A nanobody against the dimerisation and phosphoacceptor domain of a bacterial histidine kinase

The target, from a bacterial signal transduction histidine kinase dimerisation/phosphoacceptor domain-containing protein: MDINIVRHCLHELNNYITGILGYSQLLAKKEMPEDIKTMVEKINLAANKAADAAKKILAEIHNNNERG

The starting binder, a nanobody numbered sequentially rather than by an antibody scheme: EVQLVESGGGLVQTGGSLRLSCTASGSDFSPNFIGWYRQVPGTQYELVAGINDFGSTFYEDSVKGRFTISRDNAKNTLYLQMNSLKPEDTGMYYCAGVDSSGRPLSWGQGTQVTVSS

The two are predicted to dock like this:
Amino acid sequence: MDINIVRHCLHELNNYITGILGYSQLLAKKEMPEDIKTMVEKINLAANKAADAAKKILAEIHNNNERG
Amino acid sequence: EVQLVESGGGLVQTGGSLRLSCTASGSDFSPNFIGWYRQVPGTQYELVAGINDFGSTFYEDSVKGRFTISRDNAKNTLYLQMNSLKPEDTGMYYCAGVDSSGRPLSWGQGTQVTVSS
Repeated sequence: MDINIVRHCLHELNNYITGILGYSQLLAKKEMPEDIKTMVEKINLAANKAADAAKKILAEIHNNNERG
Repeated sequence: EVQLVESGGGLVQTGGSLRLSCTASGSDFSPNFIGWYRQVPGTQYELVAGINDFGSTFYEDSVKGRFTISRDNAKNTLYLQMNSLKPEDTGMYYCAGVDSSGRPLSWGQGTQVTVSS
């Protein structure tokens, strides 16, 4: 397993998640029915959780690199 | 309540550069996401660039390689360095984002960027 490829893929994944969060703010600015607003909020929550998961994987990779 | 204030816009010629600033006032500024959006009046808002709480960035294809988003946590400030500006970059630029609780932050009044031929 090439750890540098894994780090690169995780970085790219987080970049895409950042884009998802950014576009969801455009939806949140629009007036929309309450059920659609709830779907947008669930998308934001899911995107934040995905970013947190990727951050945890990156931290685990970093800790393994520092272990003797 | 966090309030976002944009600044740094102006009139510049094609090929020029500007640096926009977005400063948060109020209590805790630890957004999960914050980014720059732009609008030409009468058109849709466009996401320009964004950055999350650990430094991952997103850029719209039309600005990739020309714009750089960054943040200075000590100053509660988000920056957008805009290089190689084109007339199609003209618009009102806003910062906006998602706070640490996942709620949308209020948008500011924006800062005007005008790129002349």

The site was a helical surface formed by target residues from N14 to K29 and from E41 to K55. The binder's F33 in CDR1 and F58 in CDR2 lay against a patch comprising the target's T18, G19, L21, G22 and Y23, with framework residues Y37, Y45, L47 and W107 extending the contact as far as K29. CDR2 also reached the target's N14, N15, A51 and K55, while CDR3 met Q25.

Every structure and binding verdict here came from computation rather than experiment. Each variant was made from, and compared with, the best design so far, called the incumbent. Edits always refer to the binder.

The N52L, S56N, F58G, P104L variant was predicted to lose affinity, and it had no dependable pose. Leucine could not supply the hydrogen bond from N52 to the target's T18, and glycine removed the ring that had covered T18, G19 and Y23. Either loss might have mattered, but neither was tested apart from the other edits.

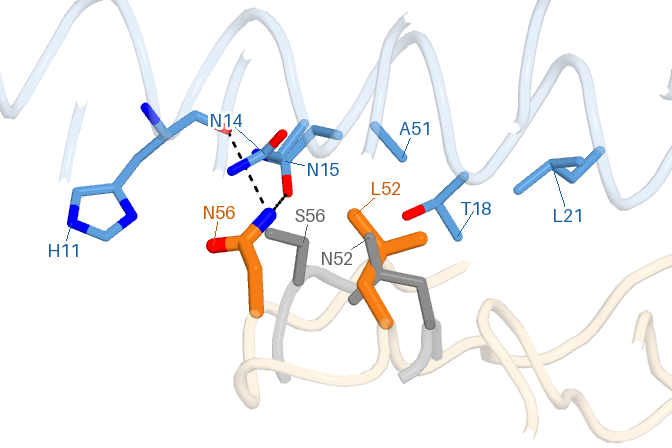
S56N and N52L near the target's N14, N15 and T18, with old side chains gray, new ones orange and target residues blue. Only one of the repeated predictions is pictured each time, with dashes for its possible hydrogen bonds; the text follows the consensus of the predictions, so the two can differ.

The F33H, S56Q, F58L, G97L variant looked like a worse binder in the model, which could not place it reliably. Both phenylalanines flanking the target's T18 had been replaced, one by a more polar ring, so poorer nonpolar packing was one possible cause.

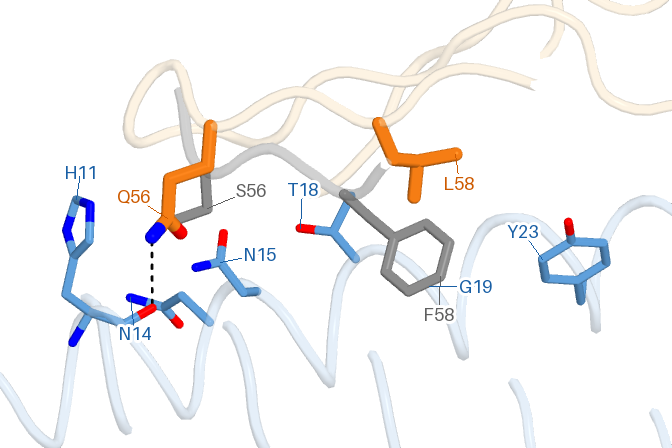
S56Q and F58L beside the target's N14, T18, G19 and Y23.

Following F29G, F54G, F58H and V98I, the binder was expected to bind far less tightly. F29 had made no lasting contact, but F54 had rested on the target's A51 and K55, and F58 on T18, G19 and Y23. Changing both CDR2 rings may have undermined the loop's hold, although no clear pose emerged to confirm this.

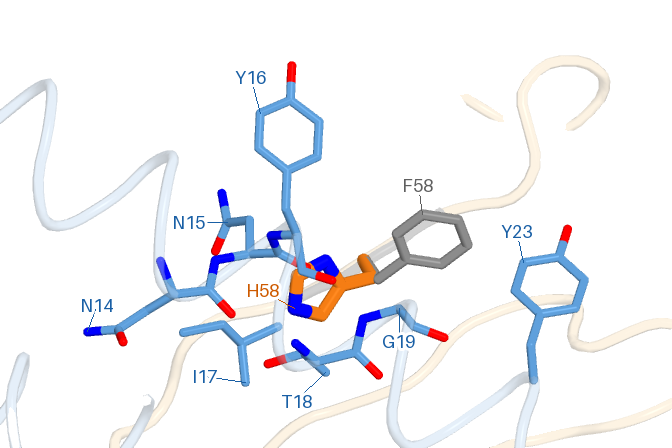
F58H, overlaid on the incumbent's pose, with the target's T18, G19 and Y23.

As for F58D alone, the binder ended up with far worse predicted binding and no trustworthy pose. Aspartate put a short, charged side chain where phenylalanine had covered the target's T18, G19 and Y23. A carboxylate is costly to strip of water, and this uncharged patch probably offered little in return.

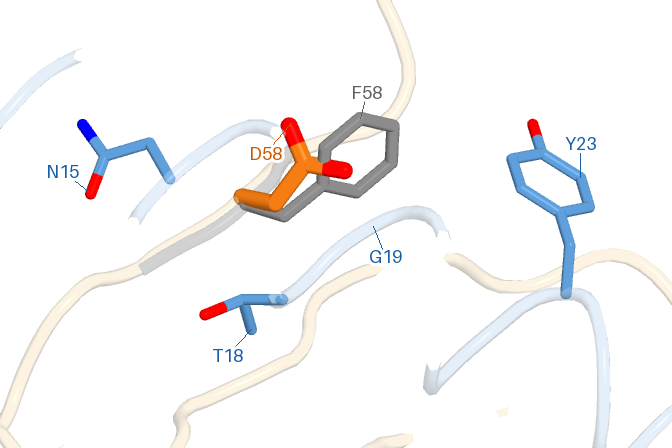
F58D, overlaid on the incumbent's pose, with the target's N15, T18, G19 and Y23.

The I51F variant was computed to lose affinity, and its placement was uncertain. I51 had only grazed the target's T18, so the contacts did not explain the result. The larger ring may have disturbed the base of CDR2.

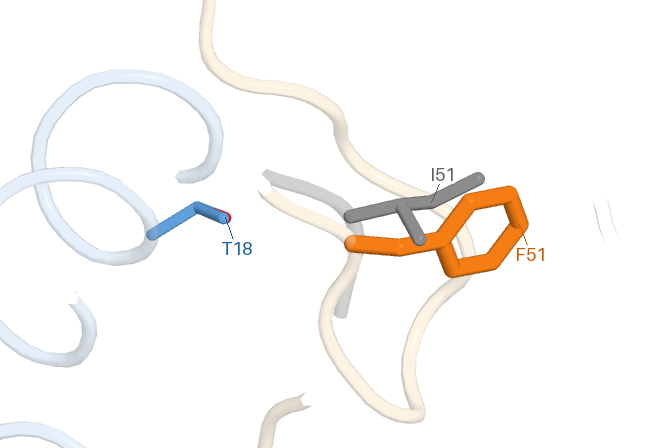
I51F and the target's T18.

The N32D, T57I, G97Y variant looked weaker than the incumbent in the prediction and lacked a convincing pose. N32 had lain against the target's N48, T57 had bonded to N15 through its backbone, and G97 had brushed Q25. New charge at 32 or bulk at 97 could have interfered, but the effects were inseparable.

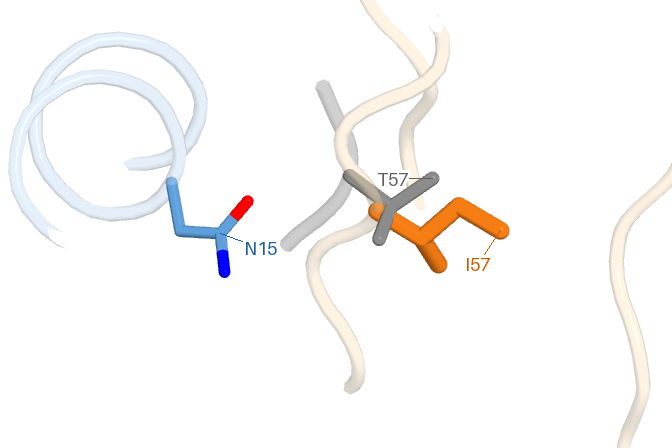
T57I next to the target's N15.

Following S56T, T57I, V98I and S100G, the binder was expected to bind about as tightly as the incumbent. T56 added contact with the target's N15 and a backbone hydrogen bond to T18, while I57 gave up the backbone bond to N15. I98 moved from Q25 to L21 and N44, and other CDR3 residues engaged Q25, E41 and N44. Gains and losses may have cancelled, and the edits were not kept.

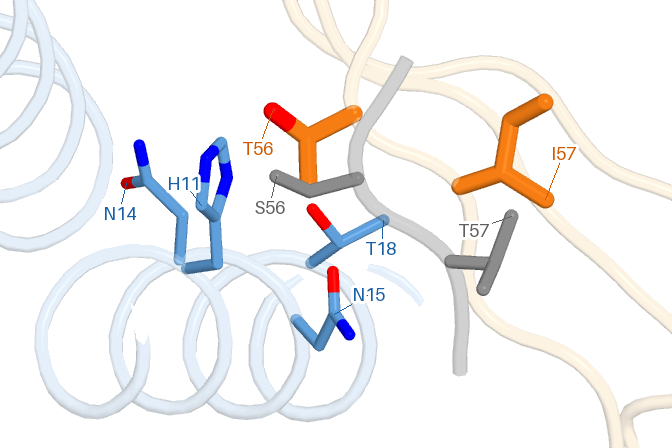
S56T and T57I alongside the target's N14, N15 and T18.

As for N32L, F33K and I51P, modelled binding ended up worse, with no settled pose. Lysine brought a charge to the place where F33 had covered the target's T18, L21 and G22, and proline could have distorted the strand leading into CDR2. Both were plausible liabilities.

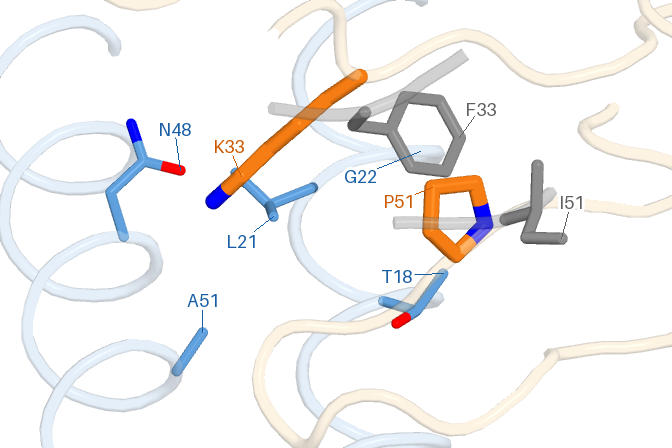
F33K and I51P, overlaid on the incumbent's pose, near the target's T18, L21 and G22.

The F33T, F54S, T57V, G97F variant was predicted to lose a great deal of affinity and could not be positioned with confidence. Small hydroxyl-bearing side chains replaced the rings that had met the target's L21 and G22 in one place and A51 and K55 in another. Lost packing was a likely contributor.

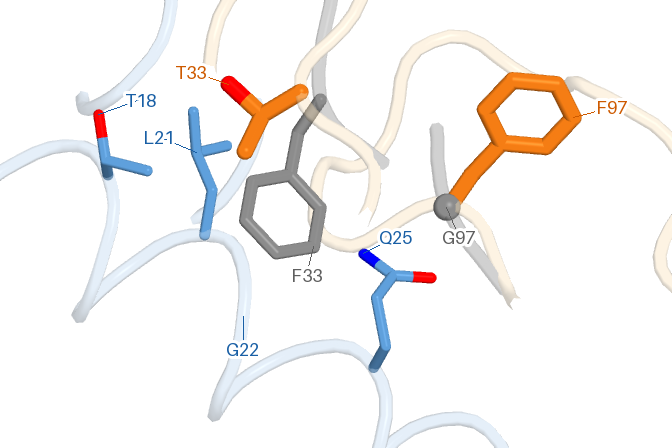
F33T and G97F, overlaid on the incumbent's pose, with the target's T18, L21, G22 and Q25.

The F33D, N52F, G102R variant looked like a poorer binder by computation, and its pose was unresolved. The edits put a carboxylate at the position facing the target's L21 and removed the amide that had bonded to T18, which suggested mismatched polarity at both places. The starting design remained the incumbent.

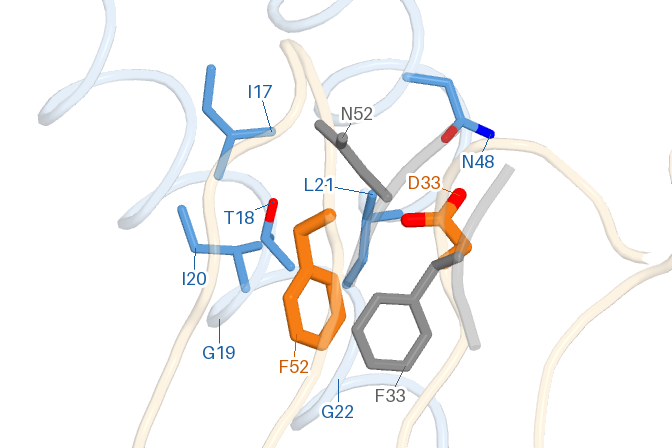
F33D and N52F, overlaid on the incumbent's pose, by the target's T18, L21 and G22.

Following S56G alone, the binder was expected to bind more tightly, and this variant became the incumbent. Serine had rested against the target's N14, whereas glycine made a backbone hydrogen bond to T18. The binder's N52 and the backbone of F54 now bonded to N14, and D53 formed a salt bridge with K55, although packing on N48 and A51 was lost. Threonine at 56 had also bonded to T18, so glycine's advantage may have lain in letting the surrounding loop settle around N14.

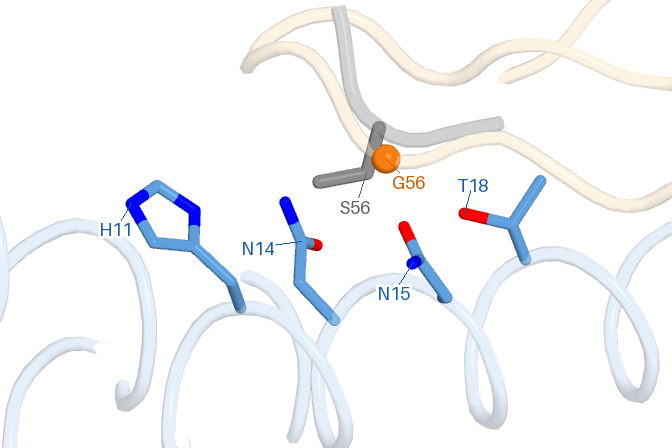
S56G with the target's H11, N14, N15 and T18.

As for F33L, F58Y and G102V, the binder ended up binding worse in the model. L33 still touched the target's T18 and L21 but no longer reached G22 or Q25, while Y58 kept the contacts of phenylalanine. V102 traded a backbone hydrogen bond to N44 for packing on L45 and N48, and the binder's N32 gained a bond to N48. The contacts implicated positions 33 and 102 without distinguishing between them.

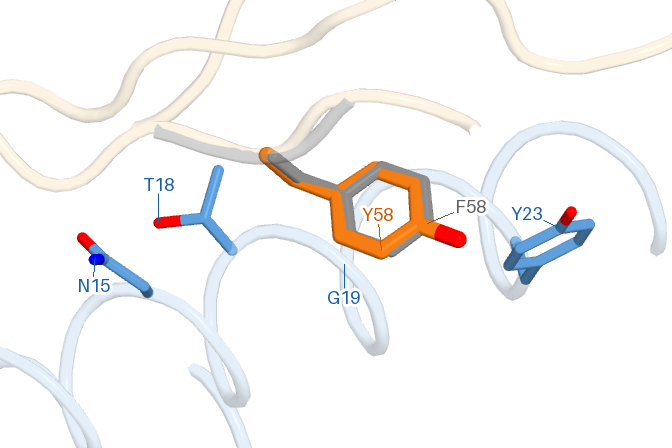
F58Y against the target's N15, T18, G19 and Y23.

The N32A, F33W, G56D, G102Q variant was computed to lose much of its affinity and yielded no reliable pose. Both replaced glycines had made backbone hydrogen bonds, to the target's T18 and N44, and side chains may have hindered such close approaches. Tryptophan might also have been too large for the space over G22.

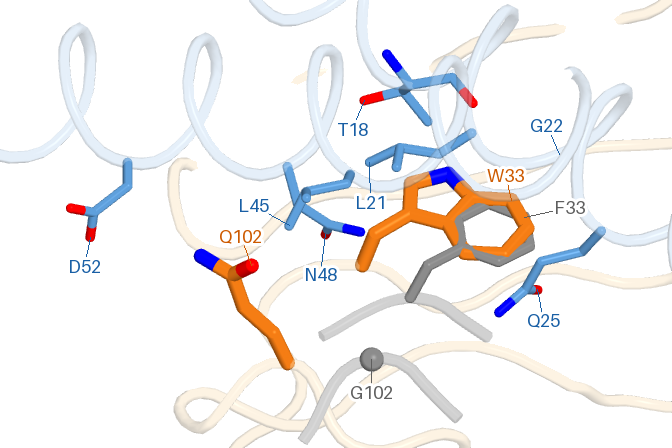
F33W and G102Q near the target's T18, L21, G22, L45 and N48.

The N32H, G56D, F58L variant looked like a far worse binder in the prediction, again without a credible pose. It shared G56D with the previous variant, which cast suspicion on a carboxylate close to the target's N14 and T18, though that edit was never tested alone.

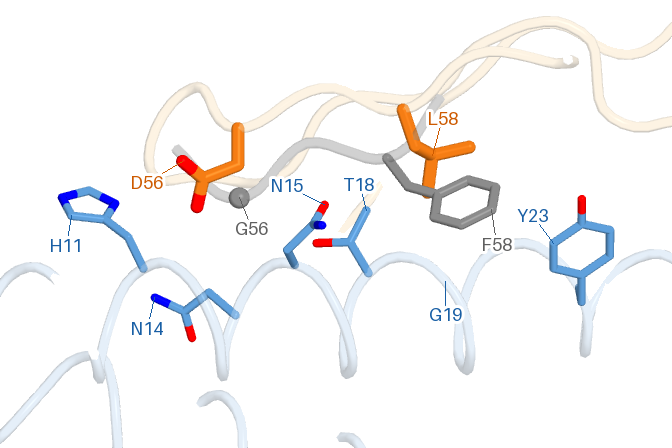
F58L and G56D beside the target's N14, T18, G19 and Y23.

Following D53E, G56S and G97Q, the binder was expected to bind far less tightly, and its pose was uncertain. Restoring serine undid the favorable edit at 56. Glutamate lengthened the side chain that had paired with the target's K55, and glutamine added bulk near Q25, so the reversion need not have been the whole cause.

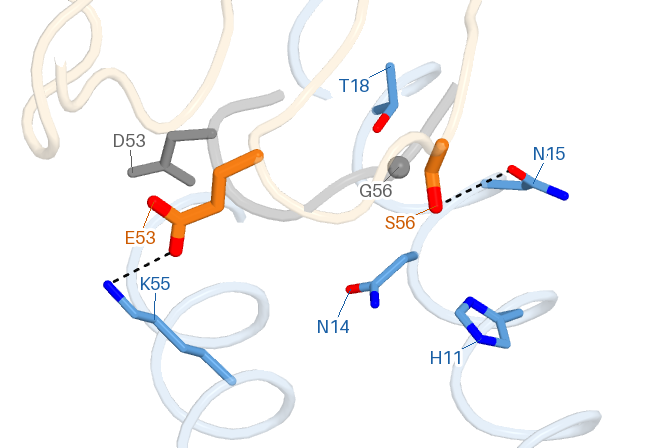
G56S and D53E with the target's N14, T18 and K55.

As for F54Y, V98I and S101G, predicted binding ended up better, and all three edits passed into a new incumbent. Y54 kept the backbone bond to the target's N14 and lay across A51, D52 and K55, leaving target L58. I98 held on to Q25 and extended to L21 and N44, while G101 only skimmed L45. The binder's N32, Y37 and A96 gained packing, but F33 left Q25 and the D53 salt bridge disappeared. Broader coverage by Y54 and I98 was a reasonable explanation, although V98I had also appeared in variants that brought no gain.

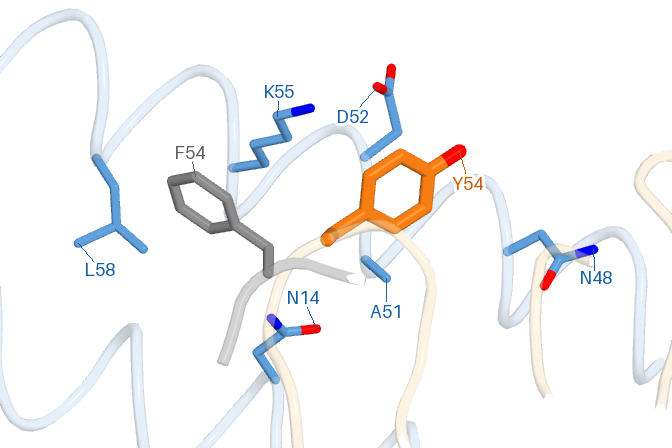
F54Y among the target's N14, A51, D52, K55 and L58.

The F58V variant was predicted to keep roughly the incumbent's affinity and was not adopted. Valine stayed on the target's T18 and G19 but fell short of Y23. Set beside the aspartate result in the starting design, this suggested that position 58 needed nonpolar cover over T18 and G19 more than it needed a ring.

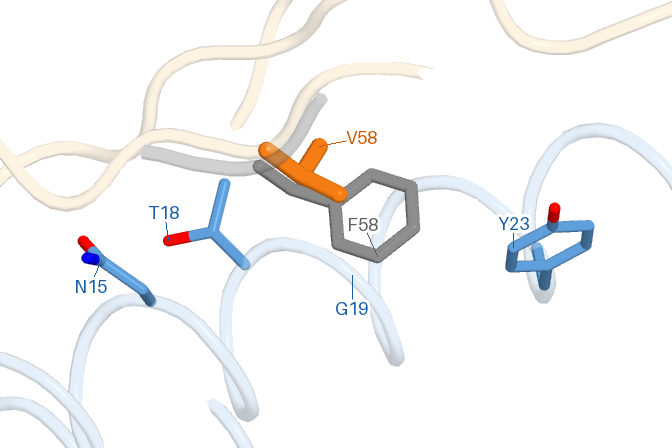
F58V facing the target's N15, T18, G19 and Y23.

The N32S, I34M, F58V, S100R variant looked like a better binder in the model and became the incumbent. S32 turned packing on the target's N48 into a hydrogen bond. Where S100 had scarcely reached L45, R100 bonded to N48 through its backbone and formed a salt bridge with D52. The binder's Y54 lost its bond to N14, and R103 its contact with E41. Because M34 made no lasting contact and F58V alone had been neutral, the new polar interactions were the likeliest source of the gain.

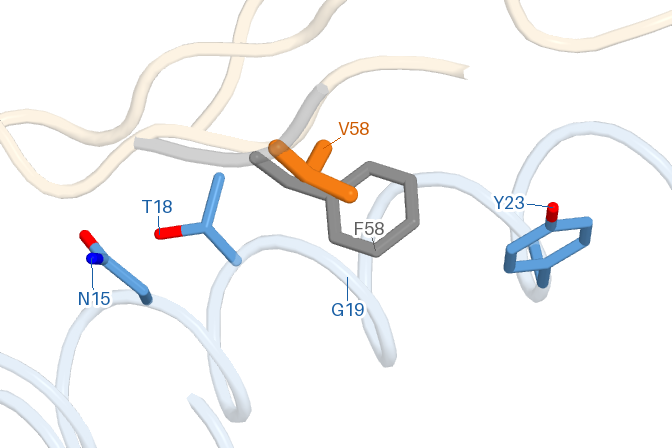
F58V shown with the target's N15, T18, G19 and Y23.

This last variant was the best overall, carrying N32S, I34M, F54Y, S56G, F58V, V98I, S100R and S101G. Its predicted binding was far better than that of the starting design, with moderate confidence in the modelled interface.

The final sequence: EVQLVESGGGLVQTGGSLRLSCTASGSDFSPSFMGWYRQVPGTQYELVAGINDYGGTVYEDSVKGRFTISRDNAKNTLYLQMNSLKPEDTGMYYCAGIDRGGRPLSWGQGTQVTVSS

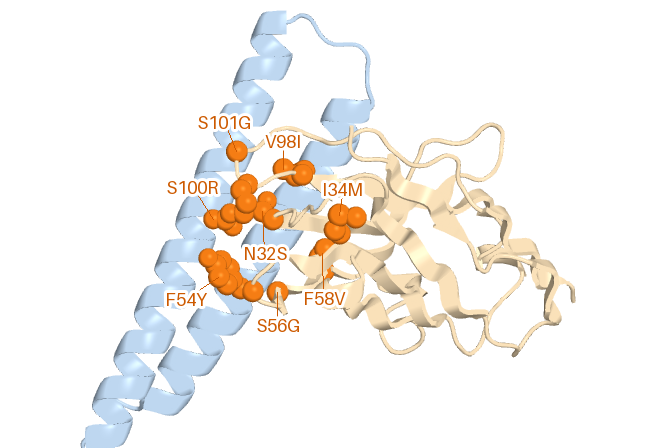
The final complex, with the target pale blue, the binder pale orange and side chains differing from the start as orange spheres.

The predictions favored nonpolar cover over the target's T18, G19, L21 and G22, whose glycines leave the helix surface open to close packing. Phenylalanine suited binder position 33, where every replacement fared worse, although always alongside other edits. Position 58 accepted phenylalanine or valine, and isoleucine at 98 reached L21, Q25 and N44. The unedited framework residues Y37, Y45, L47 and W107 continued the interface from G22 to K29.

Around this core, the predictions favored polar partners and a close backbone approach. Glycine at 56, the only edit shown to help on its own, worked with N52 and the T57 backbone to engage the target's N14, N15 and T18, while G102 bonded to N44. Tyrosine at 54 covered A51, D52 and K55, serine at 32 bonded to N48, and arginine at 100 paired with D52. The clearest things to avoid were aspartate at 58 and phenylalanine at 51. Combined edits also argued, less firmly, against charge at 33, removal of the ring at 54 or the amide at 52, and larger side chains in place of the glycines at 56, 97 and 102.